# Mutating a nanobody against the RelE toxin

The site on RelE, the mRNA-degrading endonuclease of a Nocardiopsaceae RelBE toxin-antitoxin system, poses a mixed chemical problem. A binder must satisfy the backbone hydrogen-bonding groups of an exposed strand, cover adjacent hydrophobic side chains, and accommodate the glutamines and arginines of nearby helices. All structures and binding outcomes here are computed predictions, not experimental measurements.

Target: MTIRSVLWTPEAQAVAQKLPRNLRKQVRESLAALATGPIPPDNASPDMGVPDAYHVITSERTMIVGVYENEVRVWVIRVNT

Starting nanobody: QVKLEESGGGSVQTGGSLRLTCAASGRTSSIKSVGWFRQAPGKEREFVSGIIGLRGLTGYADSVKGRFTISRDNAKNTVDLQMNSLKPEDTAIYYCAAATINDLSPFPEDYDYWGQGTQVTVSS

Modelled complex:
Amino acid sequence: MTIRSVLWTPEAQAVAQKLPRNLRKQVRESLAALATGPIPPDNASPDMGVPDAYHVITSERTMIVGVYENEVRVWVIRVNT
Amino acid sequence: QVKLEESGGGSVQTGGSLRLTCAASGRTSSIKSVGWFRQAPGKEREFVSGIIGLRGLTGYADSVKGRFTISRDNAKNTVDLQMNSLKPEDTAIYYCAAATINDLSPFPEDYDYWGQGTQVTVSS
Repeated sequence: MTIRSVLWTPEAQAVAQKLPRNLRKQVRESLAALATGPIPPDNASPDMGVPDAYHVITSERTMIVGVYENEVRVWVIRVNT
Repeated sequence: QVKLEESGGGSVQTGGSLRLTCAASGRTSSIKSVGWFRQAPGKEREFVSGIIGLRGLTGYADSVKGRFTISRDNAKNTVDLQMNSLKPEDTAIYYCAAATINDLSPFPEDYDYWGQGTQVTVSS
């Protein structure tokens, strides 16, 4: 079983720090699943044009991540209005 | 079971430098990442920088990138934050935090152990 490192862009960090508690919990749970789960991940939809990129979507926010053998990179978090 | 102790804080003029050290003791084998957070008066605790121990991967908040450098000391169980080109906006209590997950998380909730904090004051 591979346990991946999770890394963040500064842009994604800034959004994450402003999230309300329920969205922080969702993001943390999604990343825990991505760090230990299969490739392709069960909890994400593949990006149409960028290899290894995935969208983790709920009604409240979209997270764009890269999922690689040894790491998950959090590129973007967008909060839905 | 894990104790973290910060040192190296103090007062400095704008443009100055300080080096913070986080020393870990106890059952440290479970620690996977170490981060620095800071809290200015009236603000929430914010992520500054972090390092993943096994792979040496580092991360920085945008506000400190290029001015601060996180490193592990080869003397073991210490993590340093070199802070250069300090600004009054860097004034805060700086905390060392350690997590048992391999995540340079900006969420304080992901960090299991915390130091007492060390004051950094940057005067104009």

Numbering is sequential along each chain and follows no antibody scheme. Residues belong to the binder unless marked as the target's. Each variant is made from and compared with the incumbent, the best design so far.

## 1. D103F+S105Y

In CDR3, D103 rests against target V6 and hydrogen-bonds to target W8, which S105 only grazes. What this variant does to predicted binding, relative to the starting design, is reduce it sharply. No reliable pose emerges. The lost hydrogen bond or crowding by the new aromatic rings could be responsible.

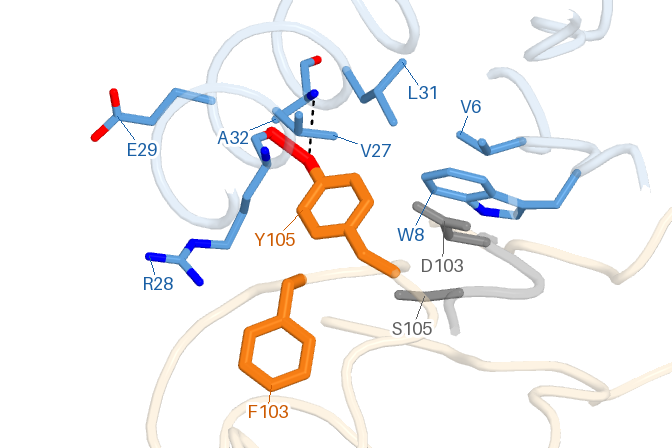
D103F+S105Y near target V6, W8 and R28, with old side chains in gray, new ones in orange and target residues in blue. Only one of the repeated predictions is pictured each time, with dashes for its possible hydrogen bonds; the text goes by what most predictions agree on, which may be fewer bonds.

## 2. N102G

N102 in CDR3 lies against target S5 and pairs backbone to backbone with target V6. N102G is predicted to be highly detrimental to binding. The nanobody can no longer be placed with confidence. Glycine can still form backbone hydrogen bonds, so the likely cost is lost side-chain packing or a looser loop.

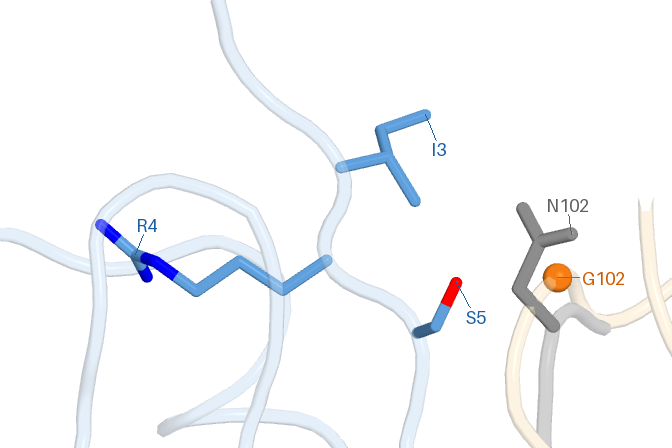
N102G, laid onto the earlier design's pose, beside target I3, R4 and S5.

## 3. G53W+S105D

G53 in CDR2 has no consistent target contact, and S105 brushes target W8. Variant G53W+S105D, modelled against the target, shows a large loss in affinity. Its binding mode is uncertain. Either bulk at 53 or charge at 105 might disturb the loops, and this pair cannot distinguish them.

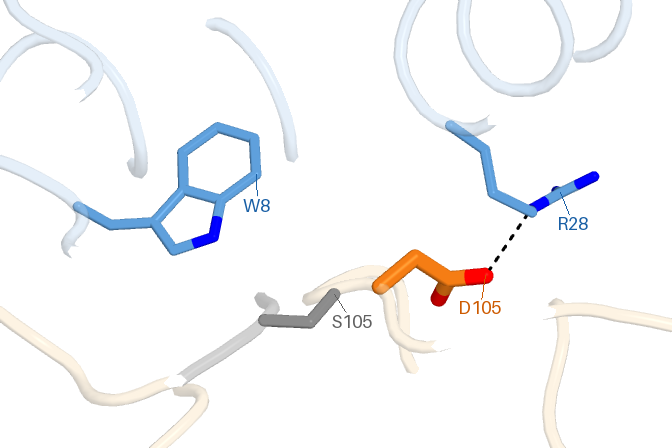
S105D with target W8 and R28.

## 4. S105N

S105, at the edge of target W8, now changes alone. After S105N, the predicted affinity is much lower, and no dependable complex forms. Since serine makes so little contact, it probably matters through its small size or its support of the CDR3 conformation.

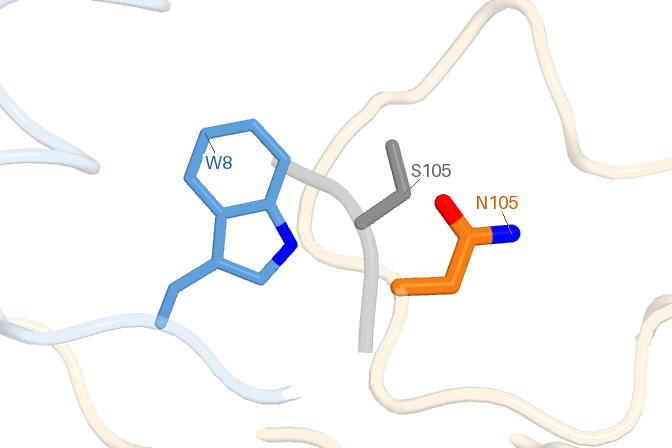
S105N, overlaid on the earlier design's pose, next to target W8.

## 5. S105P

Proline replaces the same serine beside target W8. The effect on computed binding is a steep reduction, with no well-defined pose. Proline removes both the hydroxyl and the backbone NH while restricting the chain, so the result again suggests that the loop's shape depends on serine.

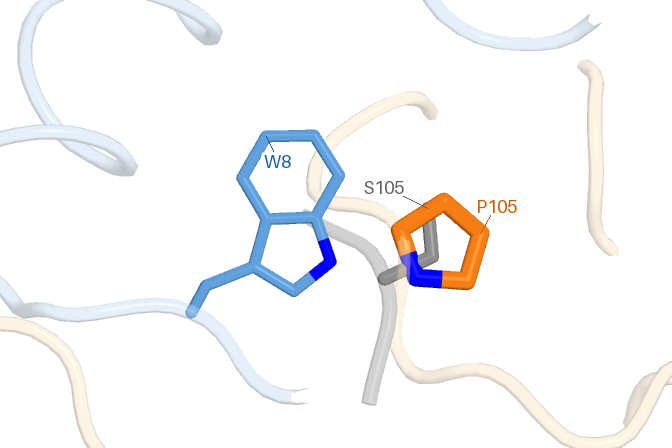
S105P beside target W8.

## 6. S33A+L54I

Neither S33 in CDR1 nor L54 in CDR2 maintains contact with the target. S33A+L54I is predicted to be beneficial for binding and becomes the incumbent. The new residues also lack steady contacts, but N102 gains a hydrogen bond to the backbone of target I3. An indirect adjustment of the loops is plausible, though neither mutation can be credited alone.

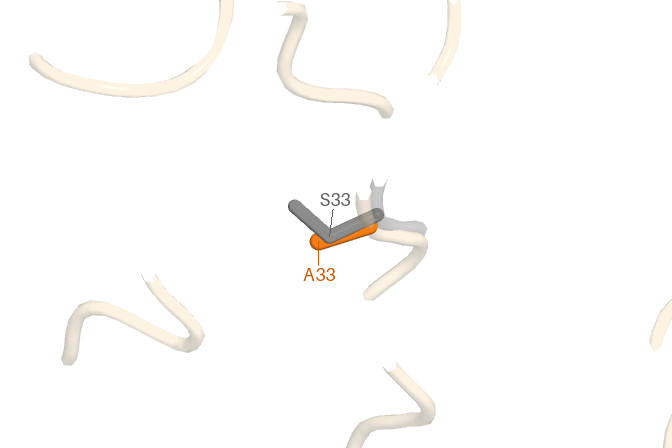
S33A, with no target residue close enough to draw.

## 7. S105N+D110V

S105 skims target W8, while D110 in CDR3 lies against target R28 and forms a salt bridge with it. Variant S105N+D110V, assessed against the target, gives a large predicted loss in affinity. The pose is unresolved. S105N was damaging alone and may account for this, so little is learned about valine at 110.

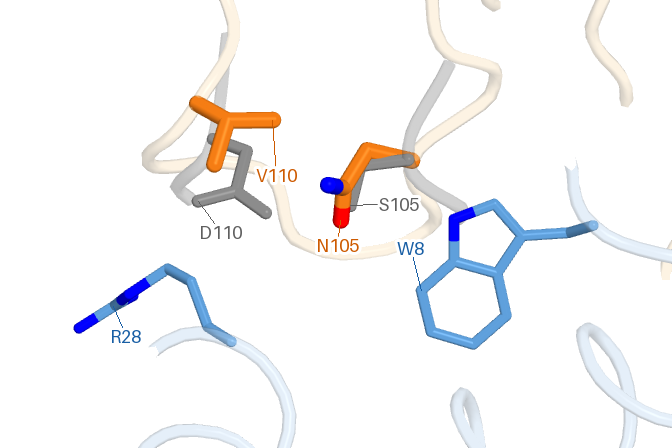
S105N+D110V with target W8 and R28.

## 8. D110T

This mutation alone removes the carboxylate that pairs with target R28. After D110T, the modelled affinity is higher, and the mutation is carried forward. T110 only grazes target R28, and the N102 hydrogen bond to target I3 disappears. These contacts do not explain the gain. One possibility is that the salt bridge barely repays the cost of desolvating its charges, while threonine suits the loop better.

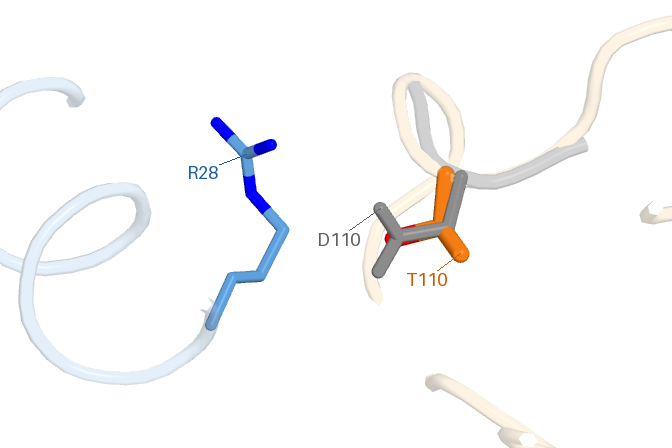
D110T beside target R28.

## 9. G53D+P106I

In the incumbent, G53 lightly touches target S5, and P106 in CDR3 nestles against target W8, Q13 and Q17. What G53D+P106I does to predicted binding is weaken it greatly.

The pose shifts. D53 finds no steady partner, while I106 retains packing with target W8 and Q13 and meets target Q17 through a backbone hydrogen bond. The backbone hydrogen bond of framework F47 moves from target Q17 to Q13. R55 and L57 reach target I3 and A35, respectively, but I52 leaves target S5 and L7. Losing proline's rigidity may drive this rearrangement, although the new charge could contribute.

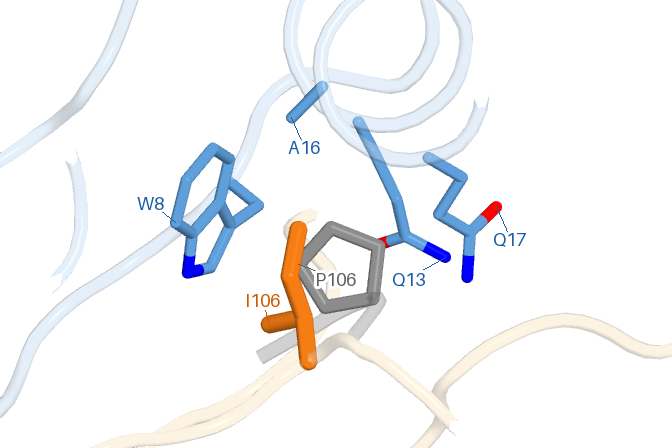
P106I among target W8, Q13, A16 and Q17.

## 10. G56D

G56 in CDR2 makes no lasting target contact. G56D is expected to be roughly neutral for binding and is not retained. D56 likewise has no target partner, which probably explains the tolerance. E109 gains a salt bridge with target R28, without evident benefit.

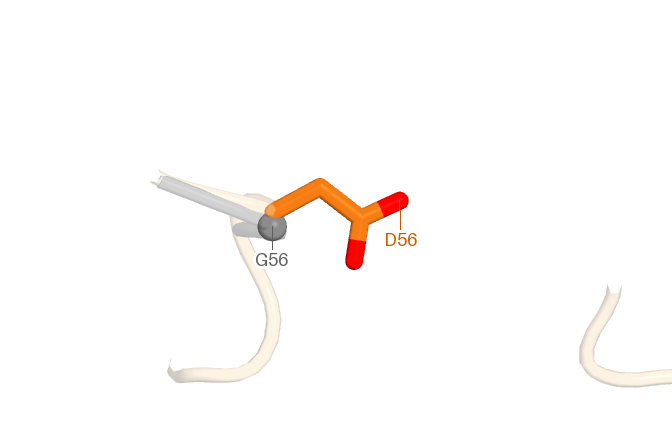
G56D, with no target residue within drawing distance.

## 11. E109G

E109 in CDR3 forms salt bridges with target R21 and R24. Variant E109G, modelled against the target, shows a severe loss in affinity. No trustworthy pose remains. The glutamate probably anchors the loop to this positively charged helix, and glycine may also add unfavorable flexibility.

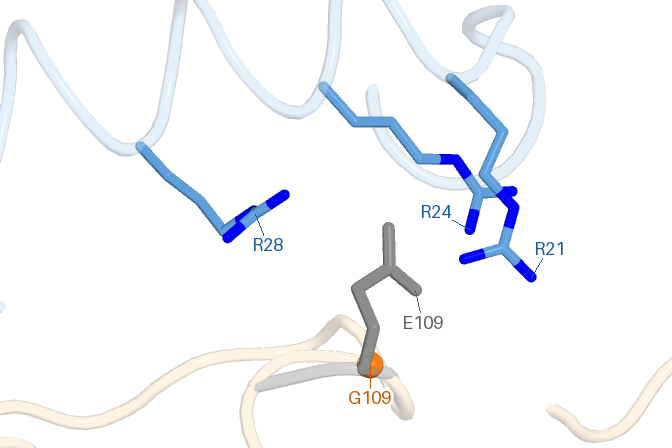
E109G, laid onto the earlier design's pose, with target R21, R24 and R28.

## 12. G53W+D112A

G53 brushes target S5, and D112 in CDR3 has no regular target contact. After G53W+D112A, the predicted affinity is higher, making this the incumbent.

Neither new side chain steadily engages the target. Instead, R55 in CDR2 gains hydrogen bonds to target S5 and the backbone of target N70. I52 loses its packing with target L7, and N102 loses a hydrogen bond to target S5. Tryptophan may reposition CDR2, but its effect cannot be separated from that of D112A. Its acceptance here points to S105D as the likelier problem in variant 3.

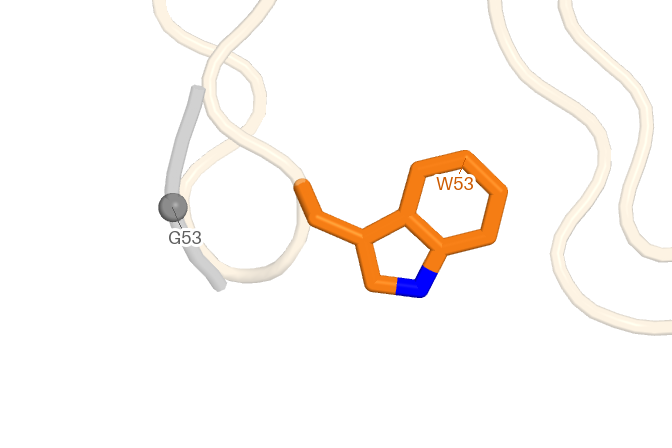
G53W, with the old binder laid onto the new pose and no target residue near enough to draw.

## 13. R55G+T110D

R55 hydrogen-bonds to target S5 and the backbone of target N70, while T110 just reaches target R28. The effect of R55G+T110D on computed binding is a large reduction.

D110 recovers its packing and salt bridge with target R28, but G55 has no steady contact. Framework F47 and Y60 also lose backbone hydrogen bonds to target Q17 and Q13, respectively. Removing the arginine is a plausible cause, yet variant 8 also favored threonine over aspartate, so both mutations may contribute.

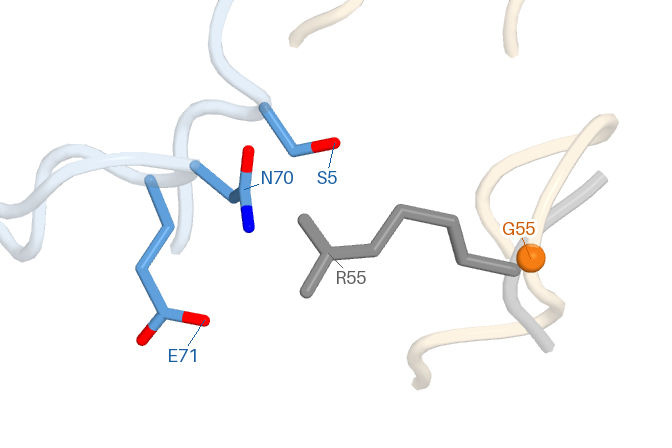
R55G with target S5, N70 and E71.

## 14. I52V

I52 in CDR2 sits against target S5, and valine shortens it by one carbon. I52V is predicted to be detrimental to binding. V52 makes only glancing contact with target S5 and L7, suggesting that the shorter side chain fits less snugly against the strand.

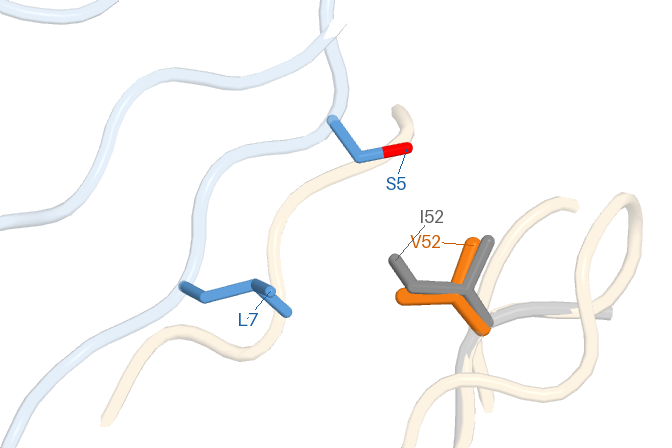
I52V beside target S5 and L7.

## 15. P108L+E109L

In CDR3, P108 grazes target R24, and E109 forms a salt bridge with that arginine. Variant P108L+E109L, evaluated against the target, gives a large predicted loss in affinity. The complex has no reliable geometry. Leucine, like glycine in variant 11, cannot pair with the arginine's charge, which may explain the loss, although replacing proline could also reshape the loop.

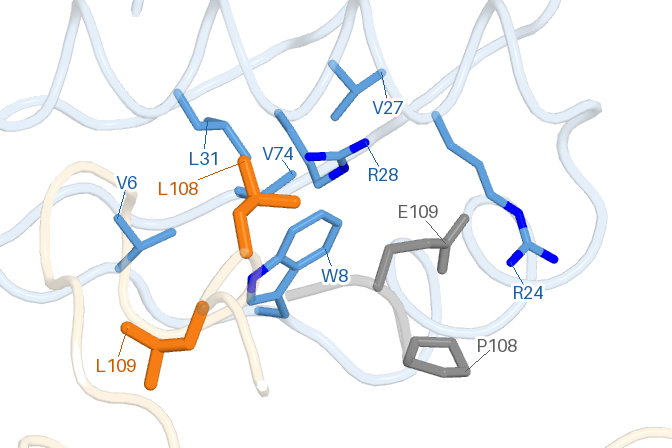
P108L+E109L, overlaid on the earlier design's pose, near target W8, R24, V27 and R28.

## 16. I52T+N102D

I52 and N102 both rest against target S5, and N102 pairs with the backbone of target V6. After I52T+N102D, the predicted affinity is about the same, so the incumbent stays.

T52 only skims target S5 and L7. D102 preserves the asparagine's contacts and adds a hydrogen bond to target S5. R55 trades its hydrogen bond with target N70 for packing, and L57 reaches target E71. Given the I52V result, these new contacts may offset a cost of shortening residue 52.

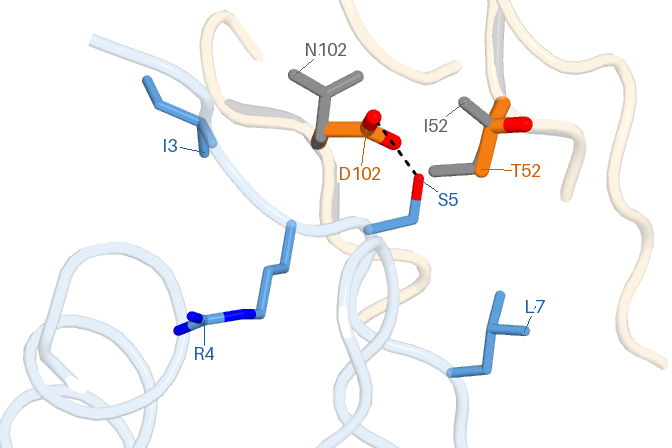
I52T+N102D along target I3, R4, S5 and L7.

## The resulting design

The best design is variant 12, which carries S33A+G53W+L54I+D110T+D112A. It is predicted to bind far better than the starting nanobody, and its interface is modelled with confidence.

Final nanobody: QVKLEESGGGSVQTGGSLRLTCAASGRTSSIKAVGWFRQAPGKEREFVSGIIWIRGLTGYADSVKGRFTISRDNAKNTVDLQMNSLKPEDTAIYYCAAATINDLSPFPETYAYWGQGTQVTVSS

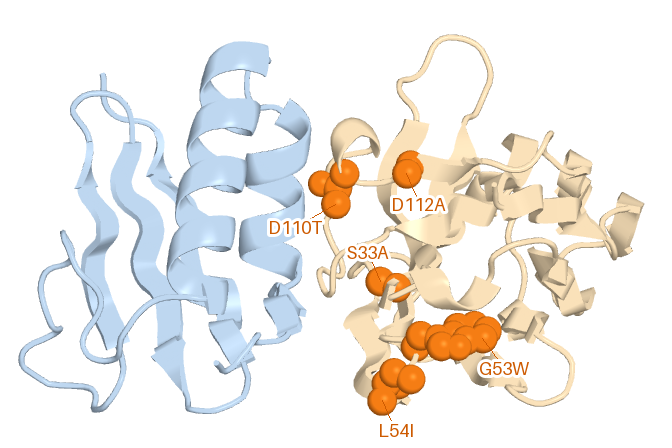
The whole final complex, with the target in pale blue, the binder in pale orange and side chains that differ from the start as orange spheres.

## What this target wants from a binder

The predictions favor a CDR3 that spans the target's strand and helices. N102 and L104 pair with the backbone of target V6, and D103 hydrogen-bonds to target W8. Asparagine suits position 102, as does aspartate when accompanied by I52T. P106 covers target W8, Q13 and Q17. The aromatic F107, never mutated here, lies among target W8, A16, R24, V27 and R28. Serine is preferred at 105, and glutamate at 109 opposite target R24. At 110, neutral threonine is favored over aspartate despite the lost salt bridge.

In CDR2, the predictions favor isoleucine at 52 against target S5 and, less certainly, a long hydrogen-bond donor such as arginine at 55. L57 covers target L7, while framework F47, Y60 and D62 engage the target helix bearing P10, Q13 and Q17. The pairs S33A+L54I and G53W+D112A appear to help indirectly.

The predictions argue against replacing S105, placing glycine at 102, removing the charge at 109, or shortening I52 without compensation. Replacing D103, P106 or P108 also looks risky, although each was changed only alongside another mutation.